Student: How does an antibody grip a surface where acidic and basic side chains lie close together, mixed with small polar groups and hydrophobic patches? That is the problem posed by this site on a polyketide cyclase from the Terrabacteria group.

The target is: MIHVEVRIDIERPAGELFAYLEDAENNTSWLKGMRSARWTSPRPIAVGSTYEQRSHFLGRDIQTSFEVTRLEPGRLVTIESREGSSFPITVTRQVEPDGEGRSRVTEIVDGDASGFYSLATPLLRRMVKRNIQRDYGTLKRLLEG

The starting antibody Fv is: VH: QVQLQESGPGLVAPSQSLSITCTVSGFSLTSYAVNWVRQPPGKGLEWLGMIWYGGSTGYNSALKSRLSISKDNSKSQVFLKMNSLHTDDTARYYCARMRRHAFDYWGQGTTVTVSS VL: DIVLTQSPASLSASVGETVTITCRASGNVGFNLAWYQQKQGKSPQLLVYYVDQLADGVPSRFSGSGSGTQYSLKINSLQPDDFGSYYCQHGSFRSSTFGGGTKLEIK

Backbone model:
Amino acid sequence: MIHVEVRIDIERPAGELFAYLEDAENNTSWLKGMRSARWTSPRPIAVGSTYEQRSHFLGRDIQTSFEVTRLEPGRLVTIESREGSSFPITVTRQVEPDGEGRSRVTEIVDGDASGFYSLATPLLRRMVKRNIQRDYGTLKRLLEG
Amino acid sequence: QVQLQESGPGLVAPSQSLSITCTVSGFSLTSYAVNWVRQPPGKGLEWLGMIWYGGSTGYNSALKSRLSISKDNSKSQVFLKMNSLHTDDTARYYCARMRRHAFDYWGQGTTVTVSS
Amino acid sequence: DIVLTQSPASLSASVGETVTITCRASGNVGFNLAWYQQKQGKSPQLLVYYVDQLADGVPSRFSGSGSGTQYSLKINSLQPDDFGSYYCQHGSFRSSTFGGGTKLEIK
Repeated sequence: MIHVEVRIDIERPAGELFAYLEDAENNTSWLKGMRSARWTSPRPIAVGSTYEQRSHFLGRDIQTSFEVTRLEPGRLVTIESREGSSFPITVTRQVEPDGEGRSRVTEIVDGDASGFYSLATPLLRRMVKRNIQRDYGTLKRLLEG
Repeated sequence: QVQLQESGPGLVAPSQSLSITCTVSGFSLTSYAVNWVRQPPGKGLEWLGMIWYGGSTGYNSALKSRLSISKDNSKSQVFLKMNSLHTDDTARYYCARMRRHAFDYWGQGTTVTVSS
Repeated sequence: DIVLTQSPASLSASVGETVTITCRASGNVGFNLAWYQQKQGKSPQLLVYYVDQLADGVPSRFSGSGSGTQYSLKINSLQPDDFGSYYCQHGSFRSSTFGGGTKLEIK
């Protein structure tokens, strides 16, 4: 229903950047409204790993149970919502080297949240995209500072 | 089950170098960052530096020229080296596991005295 | 570099009282603010991470709050075992810093 794609360049080597991004417990440091995130499976992080998160967006509290469904170490991770989450959502984060000491992050979000918010799909898509762009701006400042 | 243990020289002369080893168990150094913190007698905590699970390091800017942190993932060891010691470097030295940018498990610390 | 200023430097309180310790940051530290308890002769122990999340095993009479540059640790119904030193801490990607500490003495 909703598909959003955002890209940003961050002045960090890809491996270092990816290692930070793949650990969902870091999410509260850079995602606005992220109240908690906790791995419910043992480390190391792998396909089949699970975590719970609580967040707040557009006036609503969101509970999501995520599972890692795809992992390419140093490059790509996909997480998918499990049964019991507030709405279906899939997130893919890709990291590519983009010159000396610099990387490009691509975030792809697919979600079915229009009924949860009672919002028209185009409006919700725009709000989600703006939110993701702001959050990656925070991440860039955090990692580059 | 999670444990960290510091091992250091105890007594060191000024101008010499300090080497401390942090041996960890119950977790992998490939999954968690480790930080070094010291506490001079009767004083507060001072952060020294860190090593991330991917090997990236950070250091206290005031001490950076004298510090080096490295690790051996297969031996579950993190190493702190500090050069050009002064008597002001006398302290209890801790290593600590980082999770969520906070230090959730600490070693018991090892006391290092810098004295002629 | 971020500097954390704790206040008060020391305080005395009676069992059963409620106390508040503050931590002021020289710049915006967001959610990356934690609190530790250190009893005399012991290693520090994590109380609160991400401003207001209790570490495992920490009693609910401890609570953290704050945003931006102003943060607090509150201890309700002070117990004899709560005396010691308290530190706030900020962690970024490549650096960390501690506040100067607050010594809590029980009357």

Tutor: All the structures and binding effects we discuss are predicted by computation, not measured in a laboratory. HC and LC mark the antibody's heavy and light chains, each numbered sequentially. At the start, HC Arg99 and Arg100 form salt bridges with target Glu25, and LC Arg94 pairs with target Glu16. HC Trp52, HC His101 and LC Phe93 gather around target Tyr20. Each design is built on and compared with the best so far, which we call the reference.

Student: What happens with HC Y53F and LC R94Y?

Tutor: The modelled interaction gets much weaker, and no reliable pose emerges. In the reference, HC Tyr53 hydrogen-bonds to the backbone of target Ala19, and phenylalanine lacks the hydroxyl for that. Tyrosine at LC 94 likewise lacks the charge to pair with target Glu16. Either loss could be responsible.

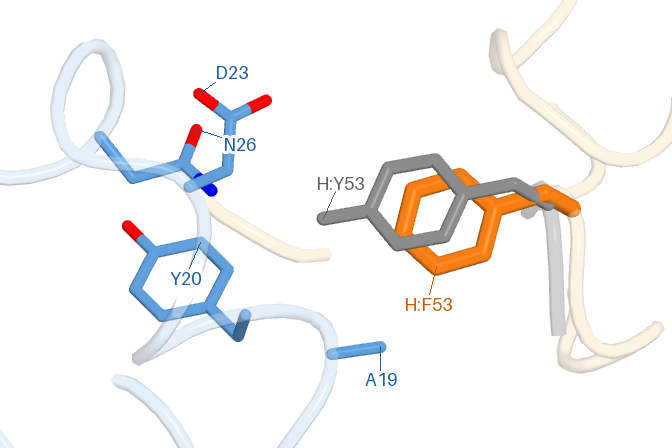
HC Y53F is shown near target Ala19, Tyr20, Asp23 and Asn26, with the old side chain gray, the new one orange and target residues blue. Throughout, dashed lines are the polar contacts of just the one model drawn; a bond that most other predictions lack is treated as absent in the text.

Student: What about HC G54S with LC Q53M?

Tutor: This pair is predicted to boost binding, and both mutations enter the reference. HC Ser54 grazes target Glu16 and Ala19, where glycine has no lasting contact, while LC Met53 gives up glutamine's faint touch on target Arg35, Ser36 and Arg54. Nearby, HC Tyr53 gains a hydrogen bond and packing with target Asp23, and the HC Ser31 backbone bonds to target Arg43, though HC Tyr32 and His101 lose hydrogen bonds. Serine may steady its loop, being less flexible than glycine, but neither mutation is tested alone.

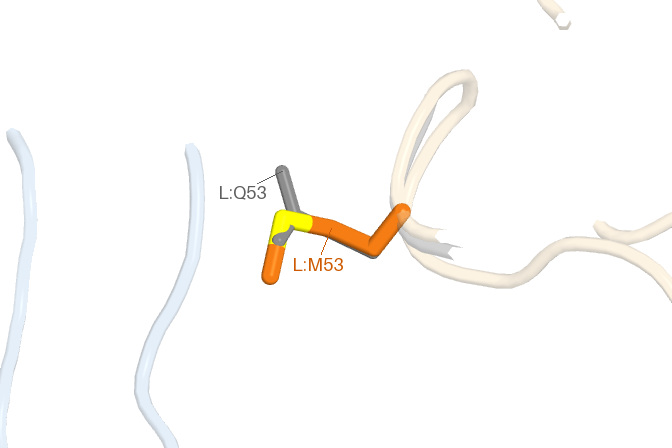
LC Q53M is shown with the old binder laid onto the new pose and no target residue close enough to draw.

Student: And HC S31F and Y53E together with LC N32H?

Tutor: They are expected to hurt badly. The complex cannot be modelled reliably, so only the old contacts guide us. HC Ser31 lies against target Arg43, HC Tyr53 hydrogen-bonds to target Asp23 and Asn26, and LC Asn32 bonds to target Thr28 and Ser29. Glutamate could be repelled by target Asp23, and either new ring could crowd its neighbours.

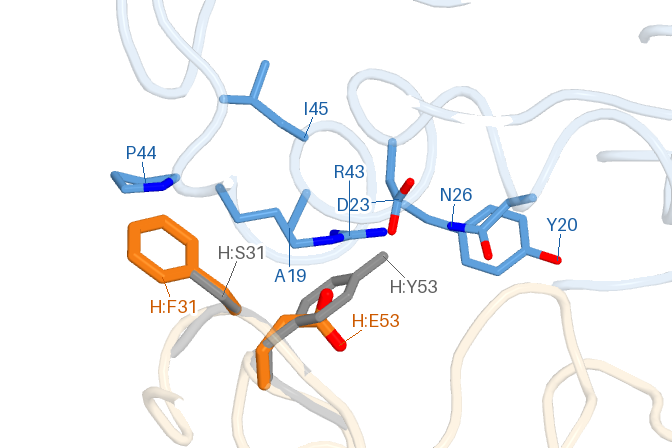
HC Y53E and S31F are overlaid on the earlier pose, near target Ala19, Asp23, Asn26 and Arg43.

Student: What does LC N32F do alone?

Tutor: It is predicted to diminish binding sharply, leaving no trustworthy pose. The asparagine in this CDR-L1 position hydrogen-bonds to target Ser29 and to both the side chain and backbone of target Thr28. A phenyl ring cannot make those bonds and needs more room, so this spot seems to suit a small polar residue.

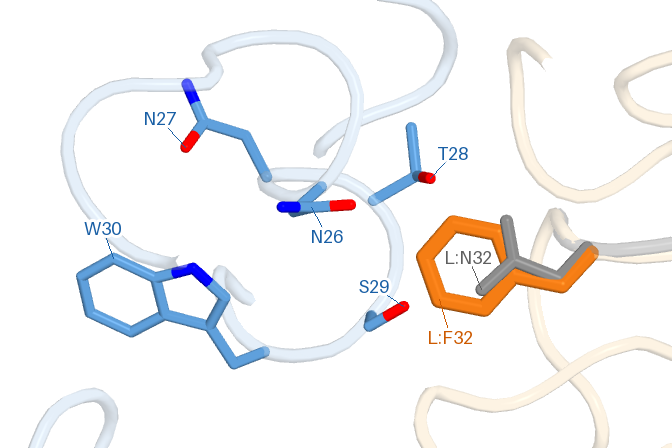
LC N32F is overlaid on the earlier pose, beside target Asn26 through Trp30.

Student: Suppose we combine HC R99L, LC N32D and LC Y50K.

Tutor: The modelled interaction becomes far weaker, with no dependable placement of the antibody. Leucine cannot reproduce HC Arg99's salt bridge to target Glu25 or its bond to the target Trp39 backbone. Lysine replaces LC Tyr50, which rests on target Thr28, Ser36 and Ala37 and bonds to the backbone of target Glu25 and Ala37. With so much disturbed, we cannot judge the aspartate facing target Thr28 separately.

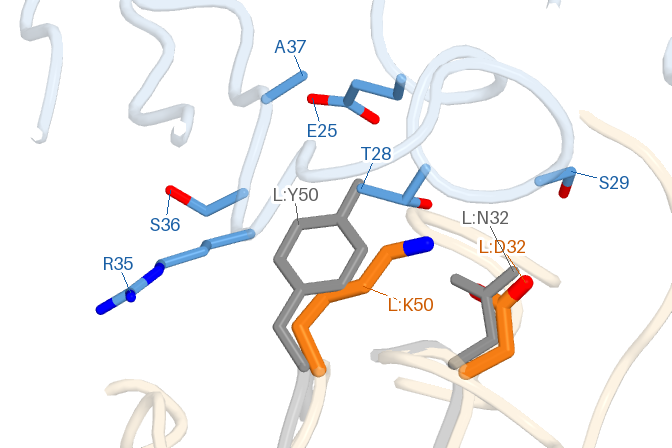
LC Y50K and N32D are overlaid on the earlier pose, near target Glu25, Thr28, Ser29 and Ala37.

Student: How do HC Y32G and LC Y50F fare?

Tutor: Predicted binding falls steeply, and the pose is uncertain. Glycine removes the ring that HC Tyr32 lays against target Arg43. Phenylalanine keeps the ring at LC 50 but drops the hydroxyl that reaches the target backbone. The lost packing, the lost hydrogen bonds or both may matter.

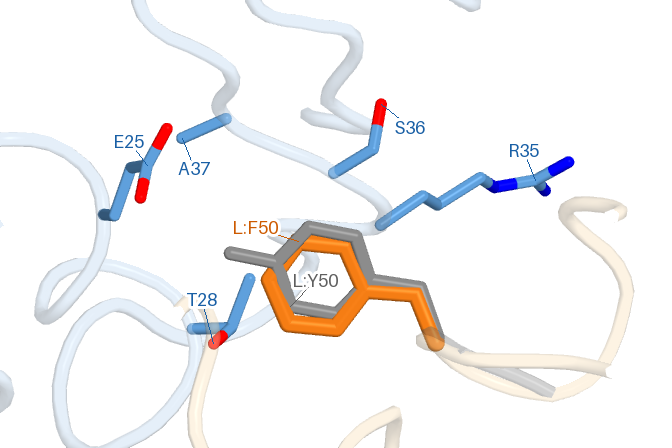
LC Y50F is overlaid on the earlier pose, near target Glu25, Thr28, Ser36 and Ala37.

Student: What about HC H101Y by itself?

Tutor: It is expected to hurt greatly. In the reference, this CDR-H3 histidine hydrogen-bonds to target Ser29. Tyrosine is longer and may not fit the same polar niche, though without a credible pose that remains an inference.

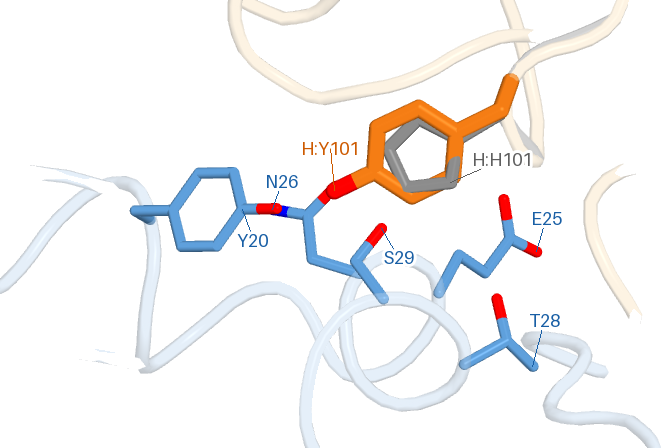
HC H101Y is overlaid on the earlier pose, among target Tyr20, Glu25, Asn26, Thr28 and Ser29.

Student: And HC S54R with LC F31L and Y50S?

Tutor: These are predicted to diminish binding severely, and no clear arrangement emerges. Serine is probably too short to reach the target backbone as LC Tyr50 does. Leucine also changes the surface that LC Phe31 presents to target Met34 and Arg35, and arginine adds bulk where HC Ser54 only brushes the target. Any of these could contribute.

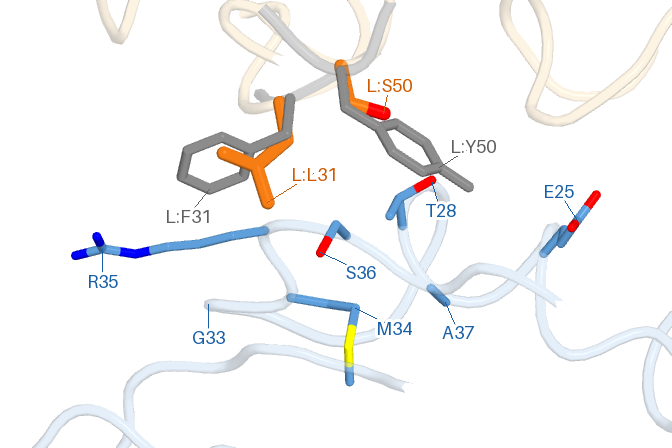
LC Y50S and F31L are overlaid on the earlier pose, near target Glu25, Thr28, Met34, Arg35 and Ala37.

Student: What does HC R100H do alone?

Tutor: The modelled interaction gets stronger, and this design becomes the reference. Arginine's salt bridge with target Glu25 gives way to a hydrogen bond, and histidine nestles against both target Glu25 and Arg38. Elsewhere, LC Arg94 loses a bond to the target Leu143 backbone. Since HC Arg99 already pairs with target Glu25, a compact, mostly neutral partner may suit this arginine-rich neighbourhood better than another positive charge.

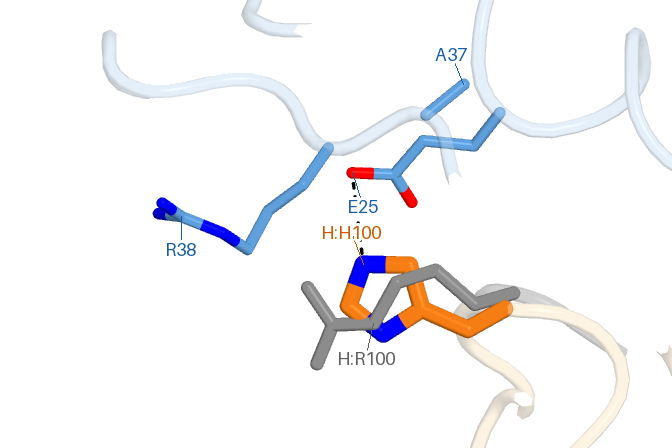
HC R100H is shown with target Glu25, Ala37 and Arg38.

Student: How about HC Y32N and S56G?

Tutor: They are expected to hurt substantially. HC Asn32 hardly reaches target Arg43, which the tyrosine ring leans on, and glycine loses HC Ser56's hydrogen bond to target Glu16. HC Arg99 also lets go of the target Trp39 backbone. New packing elsewhere, including LC Met53 against target Arg38, apparently does not compensate.

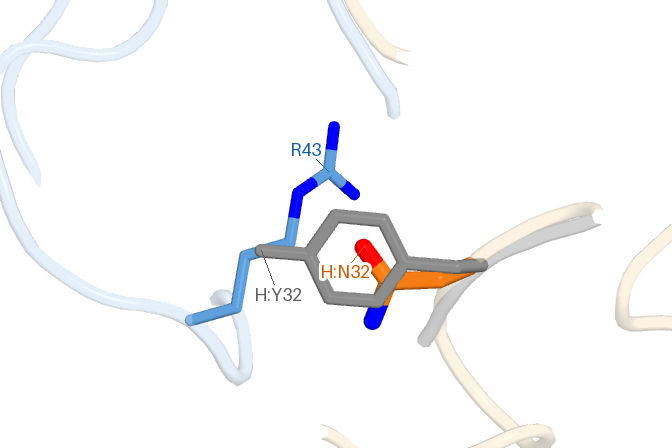
HC Y32N is shown beside target Arg43.

Student: What follows from HC S31T and Y53R plus LC D52N?

Tutor: A much weaker modelled interaction, with no reliable pose. Arginine replaces the HC Tyr53 ring that fits against target Ala19 and Asp23, and asparagine removes the charge behind LC Asp52's salt bridge to target Arg54. Both are plausible causes, while the effect of threonine beside target Arg43 cannot be separated out.

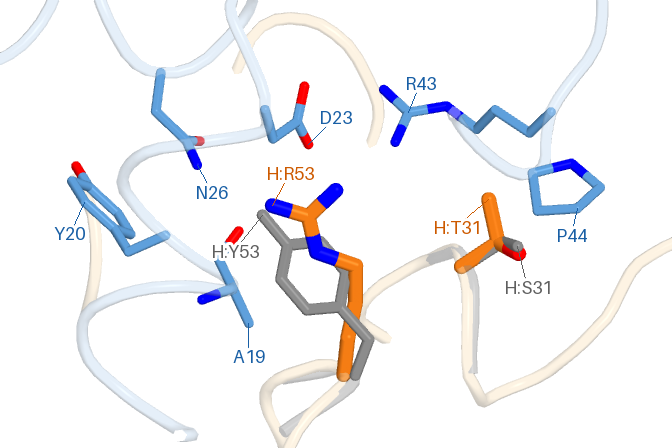
HC Y53R and S31T are overlaid on the earlier pose, near target Ala19, Asp23, Asn26 and Arg43.

Student: And HC T30S, S31T and H100R?

Tutor: That set is predicted to diminish binding. HC position 30 has no lasting contact either way, and HC Thr31 keeps serine's hold on target Arg43 while also touching target Pro44. HC Arg100 regains its salt bridge to target Glu25, but HC Arg99 loses its bond to the target Trp39 backbone. The result fits a preference for histidine at HC 100. Arginine also lies against target Arg38 here, so that contact alone is unlikely to explain the preference.

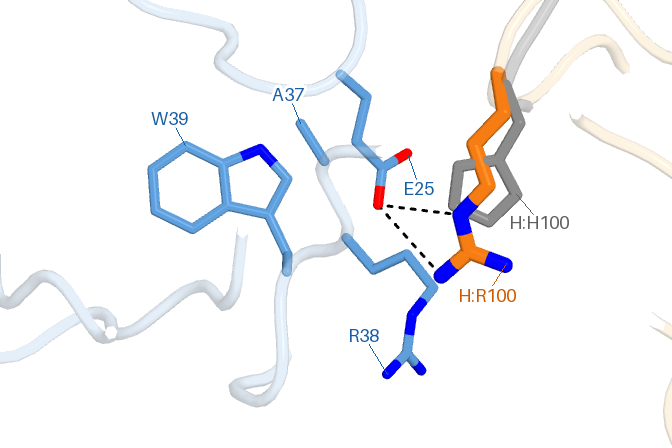
HC H100R is shown with target Glu25, Ala37, Arg38 and Trp39.

Student: What about HC Y32F with LC F93Q?

Tutor: Expected binding drops a long way. HC Phe32 still meets target Arg43, and LC Gln93 still touches target Tyr20, Leu142 and Leu143, so the direct contacts do not explain it. A polar amide may be a poor substitute for phenylalanine on that hydrophobic patch, though the missing HC hydroxyl could matter too. Packing is also lost between HC Trp52 and target Tyr20, and between HC His101 and target Asn26.

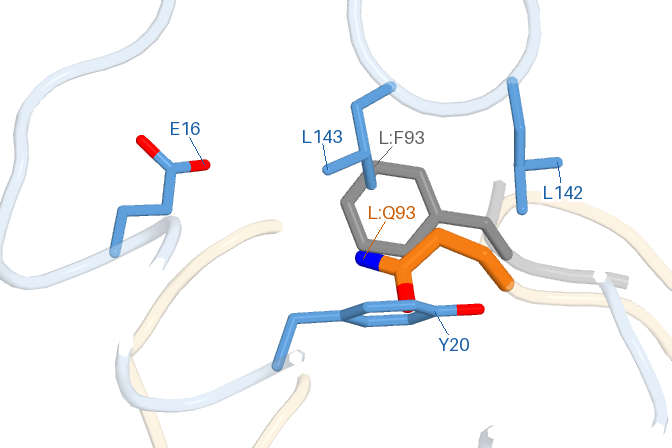
LC F93Q is shown with target Glu16, Tyr20, Leu142 and Leu143.

Student: Suppose the mutations are HC S54G, S56N and H100R.

Tutor: The modelled interaction gets far weaker. HC Asn56 preserves the hydrogen bond to target Glu16, HC Gly54 loses serine's light contact, and HC Arg100 again pairs with target Glu25. HC Trp52 and His101 stop packing against target Asn26, although LC Arg94 gains contacts at the target's C-terminus. Undoing earlier mutations at HC 54 and 100 plausibly contributes, but the asparagine may too.

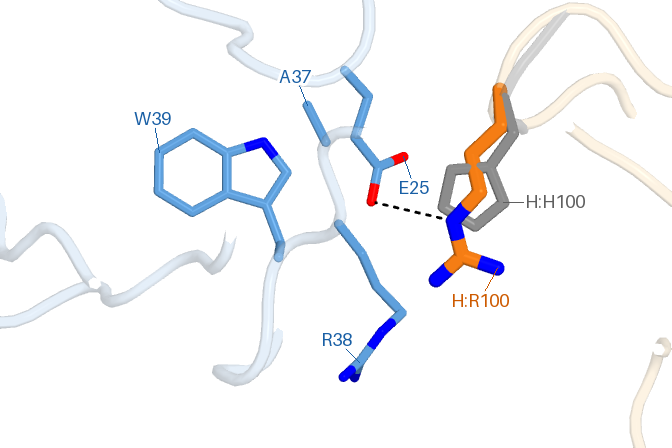
HC H100R is shown near target Glu25, Ala37, Arg38 and Trp39.

Student: How does HC F103L fare with LC N32D and G91I?

Tutor: The combination is expected to help, and it becomes the reference. LC Asp32 keeps asparagine's packing and hydrogen bonding with target Thr28 but not its bond to target Ser29. HC His101 shifts its hydrogen bonding from target Ser29 to Asn26 and Thr28. Neither HC 103 nor LC 91 steadily touches the target before or after, so any effect of theirs is probably indirect, perhaps through loop shape. No single mutation can take the credit, but aspartate at LC 32 is evidently tolerated in this setting.

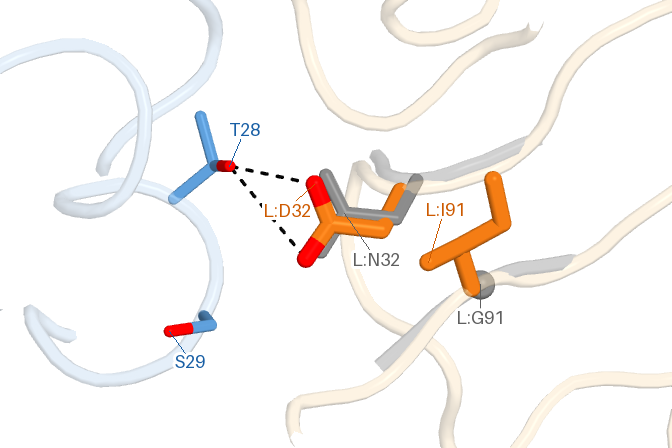
LC N32D and G91I are shown with target Thr28 and Ser29.

Student: Which design is best overall?

Tutor: That one, whose predicted binding is far stronger than the starting antibody's. It carries HC G54S, R100H and F103L, with LC N32D, Q53M and G91I.

Its sequence is: VH: QVQLQESGPGLVAPSQSLSITCTVSGFSLTSYAVNWVRQPPGKGLEWLGMIWYSGSTGYNSALKSRLSISKDNSKSQVFLKMNSLHTDDTARYYCARMRHHALDYWGQGTTVTVSS VL: DIVLTQSPASLSASVGETVTITCRASGNVGFDLAWYQQKQGKSPQLLVYYVDMLADGVPSRFSGSGSGTQYSLKINSLQPDDFGSYYCQHISFRSSTFGGGTKLEIK

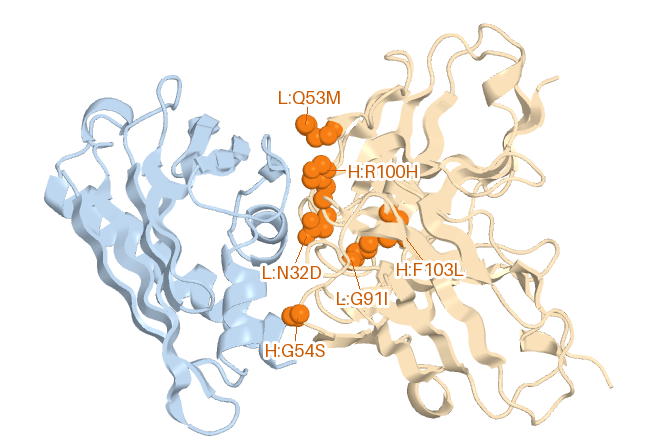
The whole final complex is shown with the target pale blue, the binder pale orange and the side chains that differ from the start as orange spheres.

Student: So what does this target want from a binder?

Tutor: The predictions favor selectively placed charges: HC Arg99 at target Glu25, LC Arg94 at target Glu16 and LC Asp52 at target Arg54. Along target Glu25 to Ser29 they favor compact hydrogen-bonding groups, namely histidines at HC 100 and 101 and aspartate or asparagine at LC 32. Single mutations give the clearest warnings, against arginine at HC 100, tyrosine at HC 101 and phenylalanine at LC 32.

Around that centre, the favored designs keep tyrosines that both pack and hydrogen-bond at HC 53 and LC 50. They place HC Trp52 and LC Phe93 on the patch around target Tyr20, LC Phe31 on target Met34 and HC Tyr32 on target Arg43, with serines at HC 31, 54 and 56. Support for these residues and for the salt bridges comes from modelled contacts and combined mutations, so it is less certain. Within that limit, the predictions favor preserving those charge pairs, rings and hydroxyls, and avoiding small or charged replacements for the aromatic residues.